Side-chain swaps in a minibinder against a Campylobacter jejuni periplasmic protein

Our target is a periplasmic protein from Campylobacter jejuni.

Target sequence: MQIISEDFNLSYSLKGGLVRSVAEGSYDGKKYSASVRIDATNLYDVENEKTGGLDTIKKELVFKISCPDNTTAGQVLSFIREKFKSNQVLNLDGSIPDNNNVVKVLTPVNYFLGVEIKKSKN

Starting binder: SQRVMSRKRYERFIREERLVEQGRERRGNYNIFYYLVDPKDPSRRVLAVEDLEFGFFLVVEKR

The two are predicted to dock like this:
Amino acid sequence: MQIISEDFNLSYSLKGGLVRSVAEGSYDGKKYSASVRIDATNLYDVENEKTGGLDTIKKELVFKISCPDNTTAGQVLSFIREKFKSNQVLNLDGSIPDNNNVVKVLTPVNYFLGVEIKKSKN
Amino acid sequence: SQRVMSRKRYERFIREERLVEQGRERRGNYNIFYYLVDPKDPSRRVLAVEDLEFGFFLVVEKR
């Protein structure tokens, strides 16, 4: 079986970041959907092979949450802002960062709207 | 699961786990993806991402 990178996701835990919404729009005849973006720093501890200690490496990442419309993007933004203001950790599933350090958030948008899985309402 | 490794630890991990490289792919200027298989467990899927800027490996497993 061939393994492809799109089959993998990573877990991210964000304690804070700069959050902004991007409205839907068009440029040069192409339409772009609404989104919410989080600029955050991710930290890695990596063994230093020469000293035996742990070096801390930081990478600036952008988390992109695609939204179906501007209203949803505003609601998602509000949810994330409340998490960060309350010093709560925002747990996300996302892609491997791309060449521009952008992570596509895979966590369903309904999580950010405060809606639980509907199948559990019984 | 996901783990961060030095090159030396990654090489040891591959050897000790008996993982076989199925292929590799350069992704942009800073990453190489390594697609790894476990001959003893075909359901085990392993992706290693080498960060060429800082010289570490991010190893991700999925079942």

Every structure here is modeled, and every verdict on binding is a prediction drawn from that model rather than a measurement.

1. We begin by swapping the binder's Ser6 to Thr, Gln22 to Glu and Phe56 to Tyr. On the target, the serine hydrogen-bonds to Glu49, the glutamine to the backbone of Met1 and Ile3, and the phenylalanine rests against Tyr44, Val46 and Ile57. This design ranks worse than the start, which remains our parent, the best so far. No reliable pose emerges, so contacts cannot tell us why.

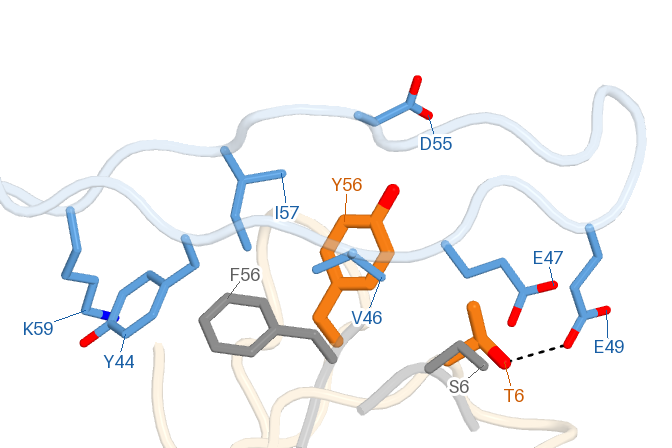
Phe56 to Tyr and Ser6 to Thr, with old side chains gray, new ones orange, and target residues including Tyr44 and Glu49 blue. In every panel, a dashed line is a polar contact in that particular model; the text counts only contacts that most of the models share.

2. Now take Arg7 to Lys, Gln22 to Ile and Arg27 to Asn. Arg7 grazes target Glu49, Gln22 holds those backbone bonds, and Arg27 hydrogen-bonds to target Ser5. The ranking hardly moves, and the parent stays. Lys7 bonds through its backbone to target Glu49 and Ile22 touches target Ile3, perhaps offsetting the lost hydrogen bonds.

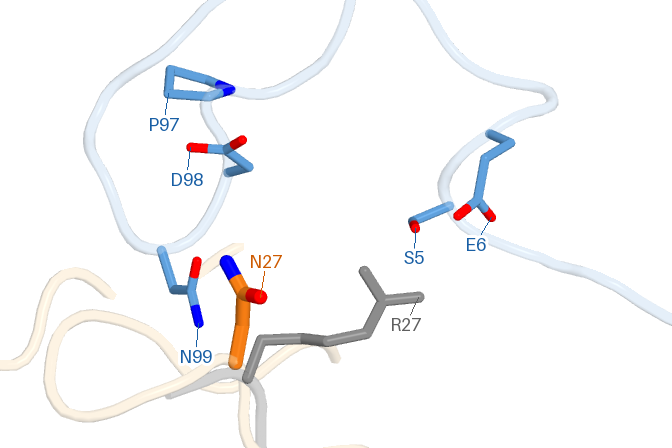
Arg27 to Asn near target Ser5, Pro97 and Asp98.

3. We swap Tyr30 to Gln, where the tyrosine has no steady target contact. The predicted effect is positive, making this our parent. Gln30 hydrogen-bonds to the backbone of target Pro97, which suggests that a flexible amide suits this loop better than the ring does.

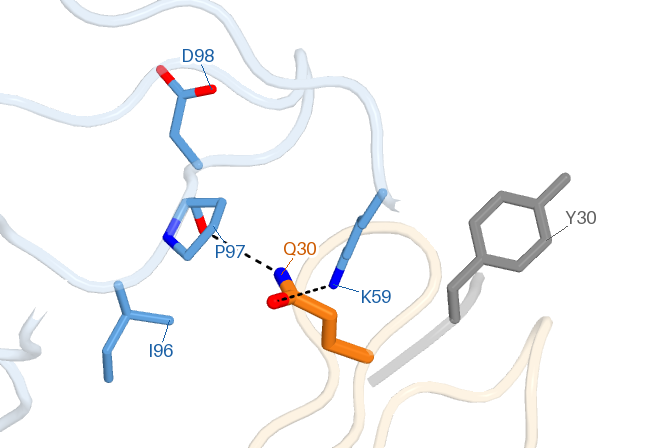
Tyr30 to Gln near target Lys59 and Pro97.

4. Next come Tyr34 to Ile, Asp51 to Phe and Leu58 to Val. On the target, the tyrosine touches Ile3 and Ile4, the aspartate salt-bridges Lys59, and the leucine meets Leu10 and Tyr44. We expect a weaker binder and keep the parent. There is no dependable pose, though losing a charge pair and shrinking two nonpolar contacts are plausible costs.

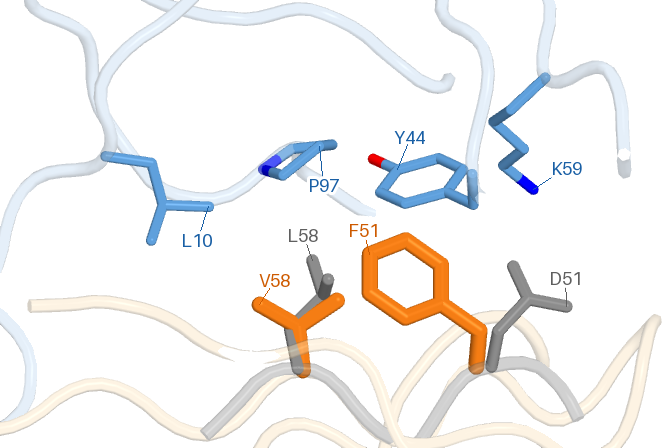
Asp51 to Phe and Leu58 to Val near target Lys59, Leu10 and Tyr44.

5. Consider Ser6 to His, Gly28 to Leu and Tyr34 to Met. Ser6 bonds to target Glu49, the Gly28 backbone to target Asn99, and Tyr34 touches target Ile3 and Ile4. The design ranks worse. Leu28 keeps its backbone bond, but His6 trades target Glu49 for Val46 and Met34 loses steady contact; either change may matter.

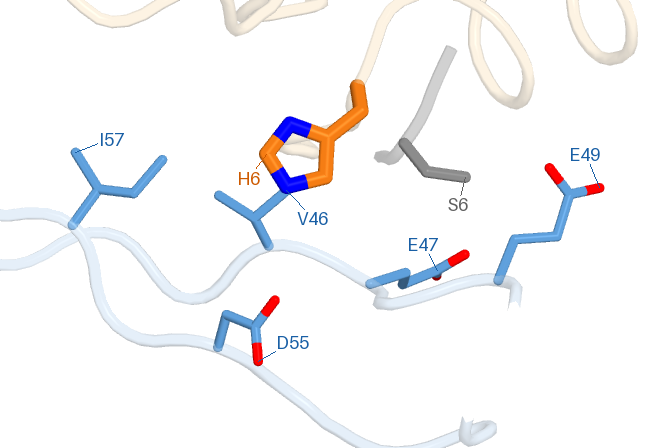
Ser6 to His near target Val46 and Glu49.

6. Here we swap Val4 to Ser, Ser6 to Tyr and Leu47 to Met. On the target, the valine touches Tyr44 and Val46, the serine Glu49, and the leucine Phe8 and Ile96. The predicted effect is strongly negative. The binder cannot be placed reliably, so lost nonpolar contact and crowding by tyrosine are only guesses.

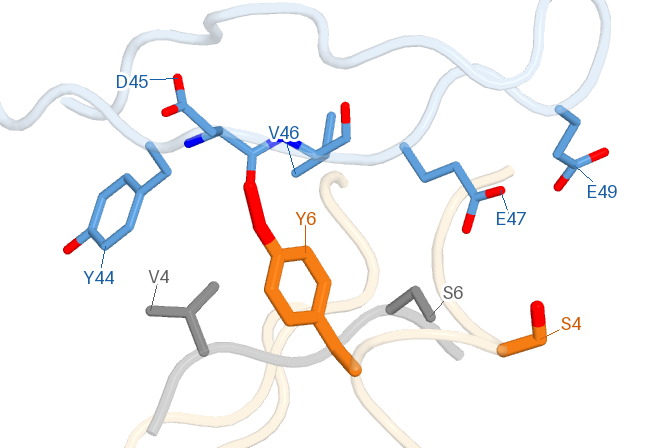
Ser6 to Tyr and Val4 to Ser near target Tyr44, Val46 and Glu49.

7. This design combines Gln2 to Ala, Gln30 to Thr and Val46 to Trp. The glutamines bond to the target backbone at Ser11 and Pro97 respectively, while binder Val46 only brushes target Phe8. It is expected to be a weaker binder. Tryptophan adds little contact and both backbone bonds disappear, probably because alanine has no polar group and threonine less reach.

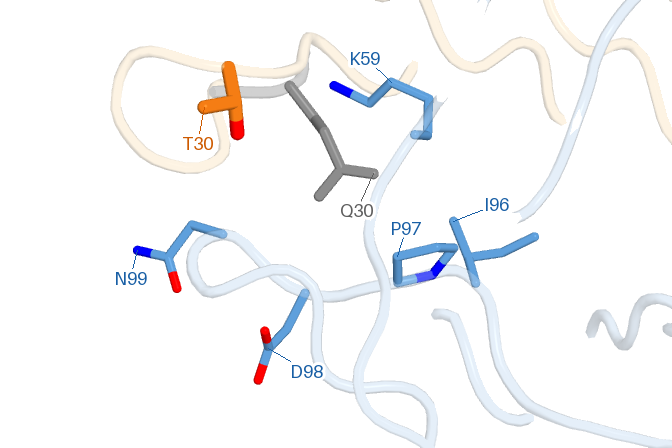
Gln30 to Thr near target Pro97 and Asn99.

8. We try Gln2 to Trp alone, replacing a residue that lies against target Ser11 and bonds to its backbone. The result ranks worse. No trustworthy pose is available, but a bulky ring may be a poor substitute for the amide.

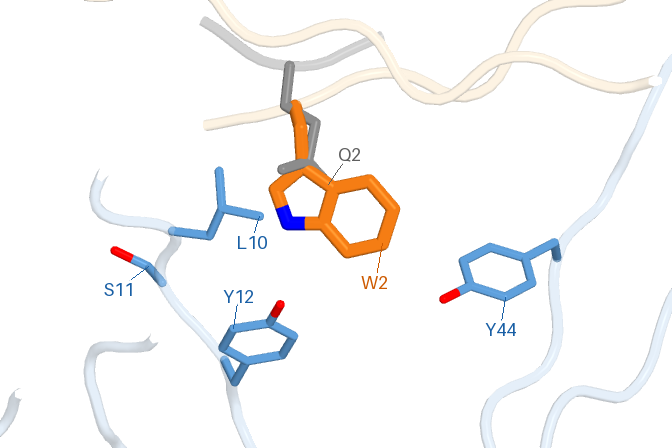
Gln2 to Trp near target Leu10 and Ser11.

9. Still working from design 3, we swap Ile32 to Leu, Phe33 to Leu and Leu58 to Ile. Ile32 touches target Ile96, Phe33 has no steady partner, and Leu58 meets target Leu10 and Tyr44. This ranks better and becomes the parent. The new side chains add no contacts, and Ile58 keeps only Tyr44. The benefit may be indirect, since binder Tyr34 gains a bond to the backbone of target Ser5.

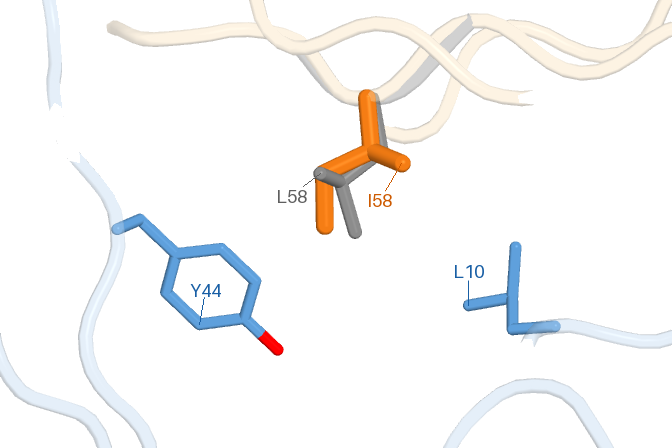
Leu58 to Ile near target Leu10 and Tyr44.

10. Now we swap Tyr10 to Phe and Phe54 to His. The tyrosine makes no lasting target contact, and Phe54 leans on target Ile57. We expect a stronger binder and carry both forward. Phe10 stays off the interface and His54 still touches Ile57, so the contacts leave the gain unexplained.

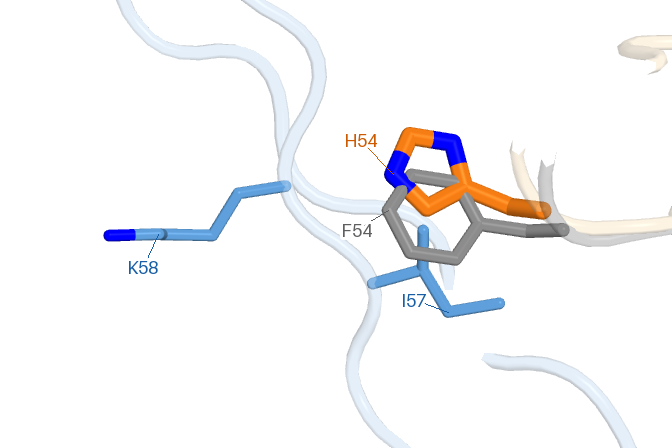
Phe54 to His near target Ile57 and Lys58.

11. Take Arg9 to Thr, in the binder's helix, where the arginine just grazes target Glu49. The predicted effect is neutral, and the parent stands. Threonine only brushes target Glu47, suggesting that this position contributes little here.

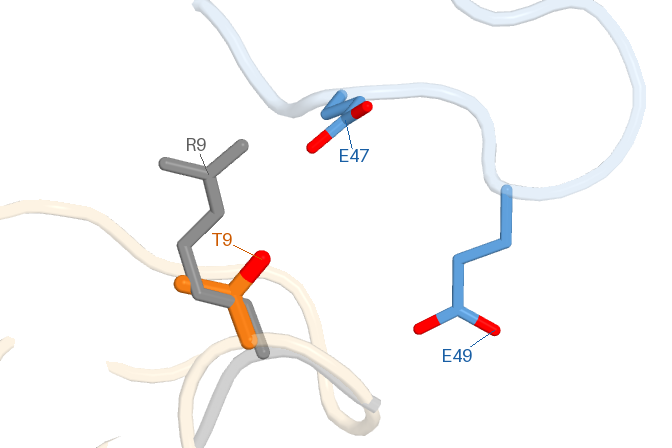
Arg9 to Thr near target Glu47 and Glu49.

12. Next is Arg27 to Val. The arginine hydrogen-bonds to target Ser5 and lies against target Asp98 and Asn99. The predicted effect is negative. Valine keeps those two loop contacts but loses the hydrogen bond. That loss probably matters, and the accompanying swaps may mask it in design 2.

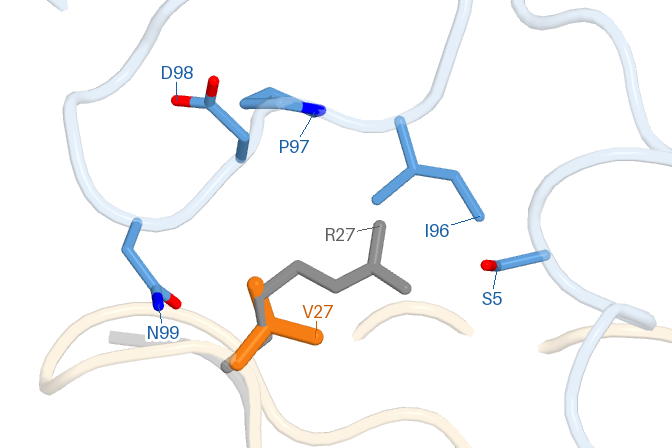
Arg27 to Val near target Ser5, Asp98 and Asn99.

13. We combine Arg27 to Asn, Leu32 to Met and His54 to Thr. Arg27 has the contacts just described, Leu32 touches target Ile96, and His54 target Ile57. The design ranks far worse. Asn27 bonds to the backbone of target Pro97 instead of Ser5, Met32 loses steady contact, and Thr54 keeps its partner. Since design 2 tolerates Asn27, the large drop probably involves the other swaps or the changed parent.

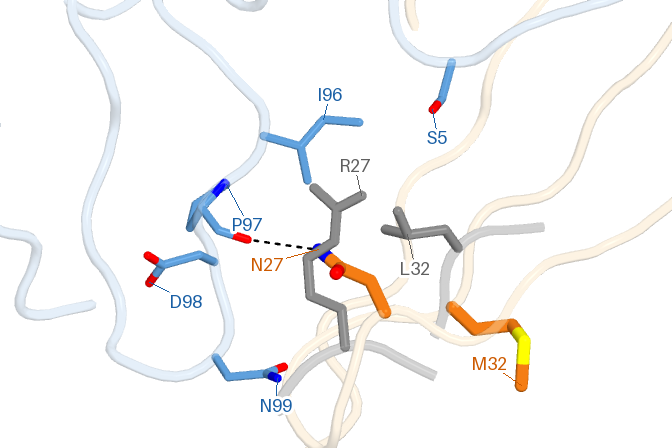
Arg27 to Asn and Leu32 to Met near target Ser5, Ile96 and Pro97.

14. Consider Gln2 to Ser, Arg9 to Tyr and Arg45 to Ile. Gln2 engages target Leu10 and Ser11, Arg9 skims target Glu49, and Arg45 salt-bridges target Asp7 while touching Ile3 and Phe8. This is expected to be a much weaker binder. Ser2 and Tyr9 make only glancing contact, and Ile45 retains just Phe8. Shortening positions 2 and 45 likely contributes, even though binder Lys62 now pairs with Asp7.

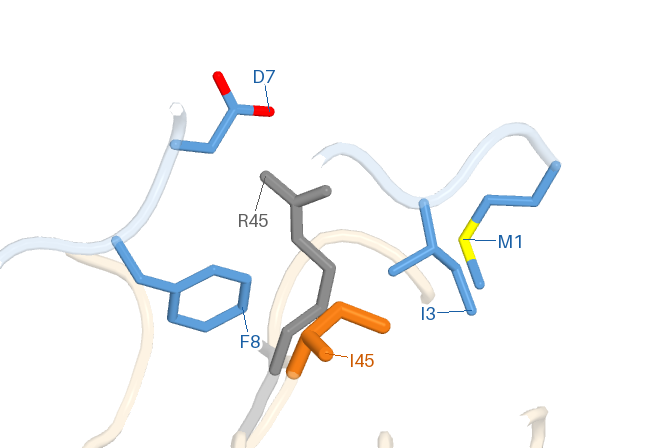
Arg45 to Ile near target Ile3, Asp7 and Phe8.

15. Here we swap Gln30 to Tyr, Tyr34 to Glu and Ile58 to Leu. On the target, the glutamine bonds to Lys59 and the Pro97 backbone, the tyrosine covers Ile3, Ile4, Ser5 and Phe8, and the isoleucine touches Tyr44. The result ranks worse. The pose shifts: Tyr30 keeps the Lys59 bond but loses the backbone one, Leu58 adds target Leu10, and Glu34 scarcely makes contact. A charge probably suits that largely nonpolar patch poorly.

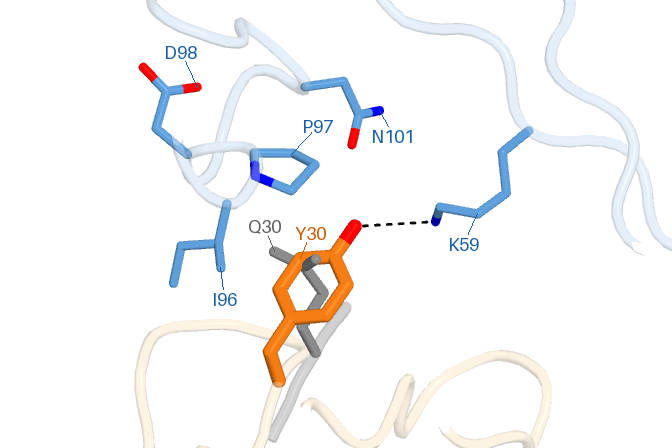
Gln30 to Tyr near target Lys59 and Pro97.

16. From design 10, we swap Gln22 to Val, Phe56 to Trp and Ile58 to Leu. On the target, the glutamine touches Ile3, the phenylalanine Tyr44, Val46 and Ile57, and the isoleucine Tyr44. The predicted effect is positive, and all three are kept. Val22 meets target Met1, Leu58 moves to target Leu10, and Trp56 adds target Lys59 to the old ring's partners. The broader ring may help, but no design isolates it.

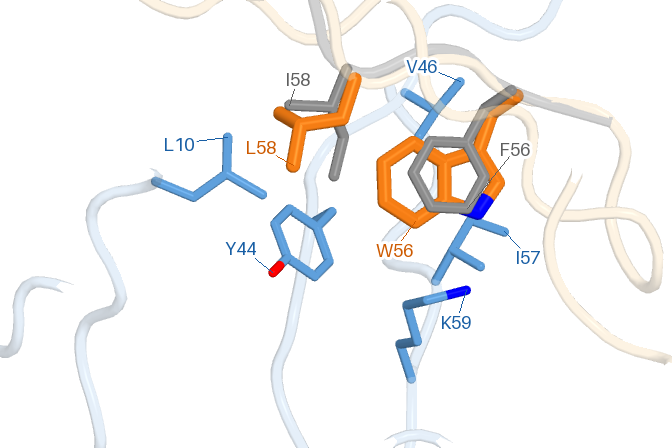
Phe56 to Trp and Ile58 to Leu near target Leu10, Tyr44, Ile57 and Lys59.

Design 16 is the best overall and ranks far better than the start, with a confidently modeled interface. It carries Tyr10 to Phe, Gln22 to Val, Tyr30 to Gln, Ile32 to Leu, Phe33 to Leu, Phe54 to His and Phe56 to Trp.

Final binder: SQRVMSRKRFERFIREERLVEVGRERRGNQNLLYYLVDPKDPSRRVLAVEDLEHGWFLVVEKR

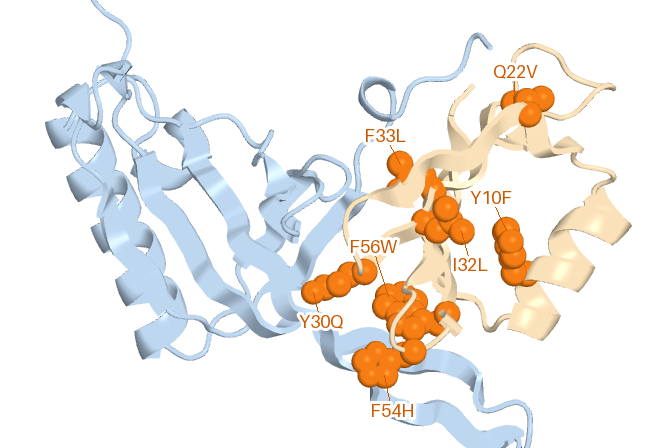
The final complex, with the target pale blue, the binder pale orange and side chains that differ from the start as orange spheres.

So what does this target want? The predictions favor nonpolar side chains along the binder's strands. Leu33, Leu47 and Val49 cover target Ile96, Leu58 and Val60 cover target Leu10, and Val4 and a broad aromatic at 56 meet the patch around target Val46. A tyrosine lies over target Ile3 and Ile4, supplied by binder position 34 in several models and by 35 in the final one.

Around that core, they favor polar side chains matched to their partners: binder Gln2 for the target's Ser11 backbone, Ser6 for target Glu49, Arg27 for target Ser5, and Gln30 for target Pro97 or, in the final model, Asn101. Binder Arg45 and Asp51 complement the charges of target Asp7 and Lys59. Single swaps support the choices at 2, 27 and 30, while the rest relies on grouped swaps or contacts alone. The predictions argue against trading these polar groups for nonpolar or bulky ones and, less firmly, against putting small polar or charged residues over the nonpolar patches.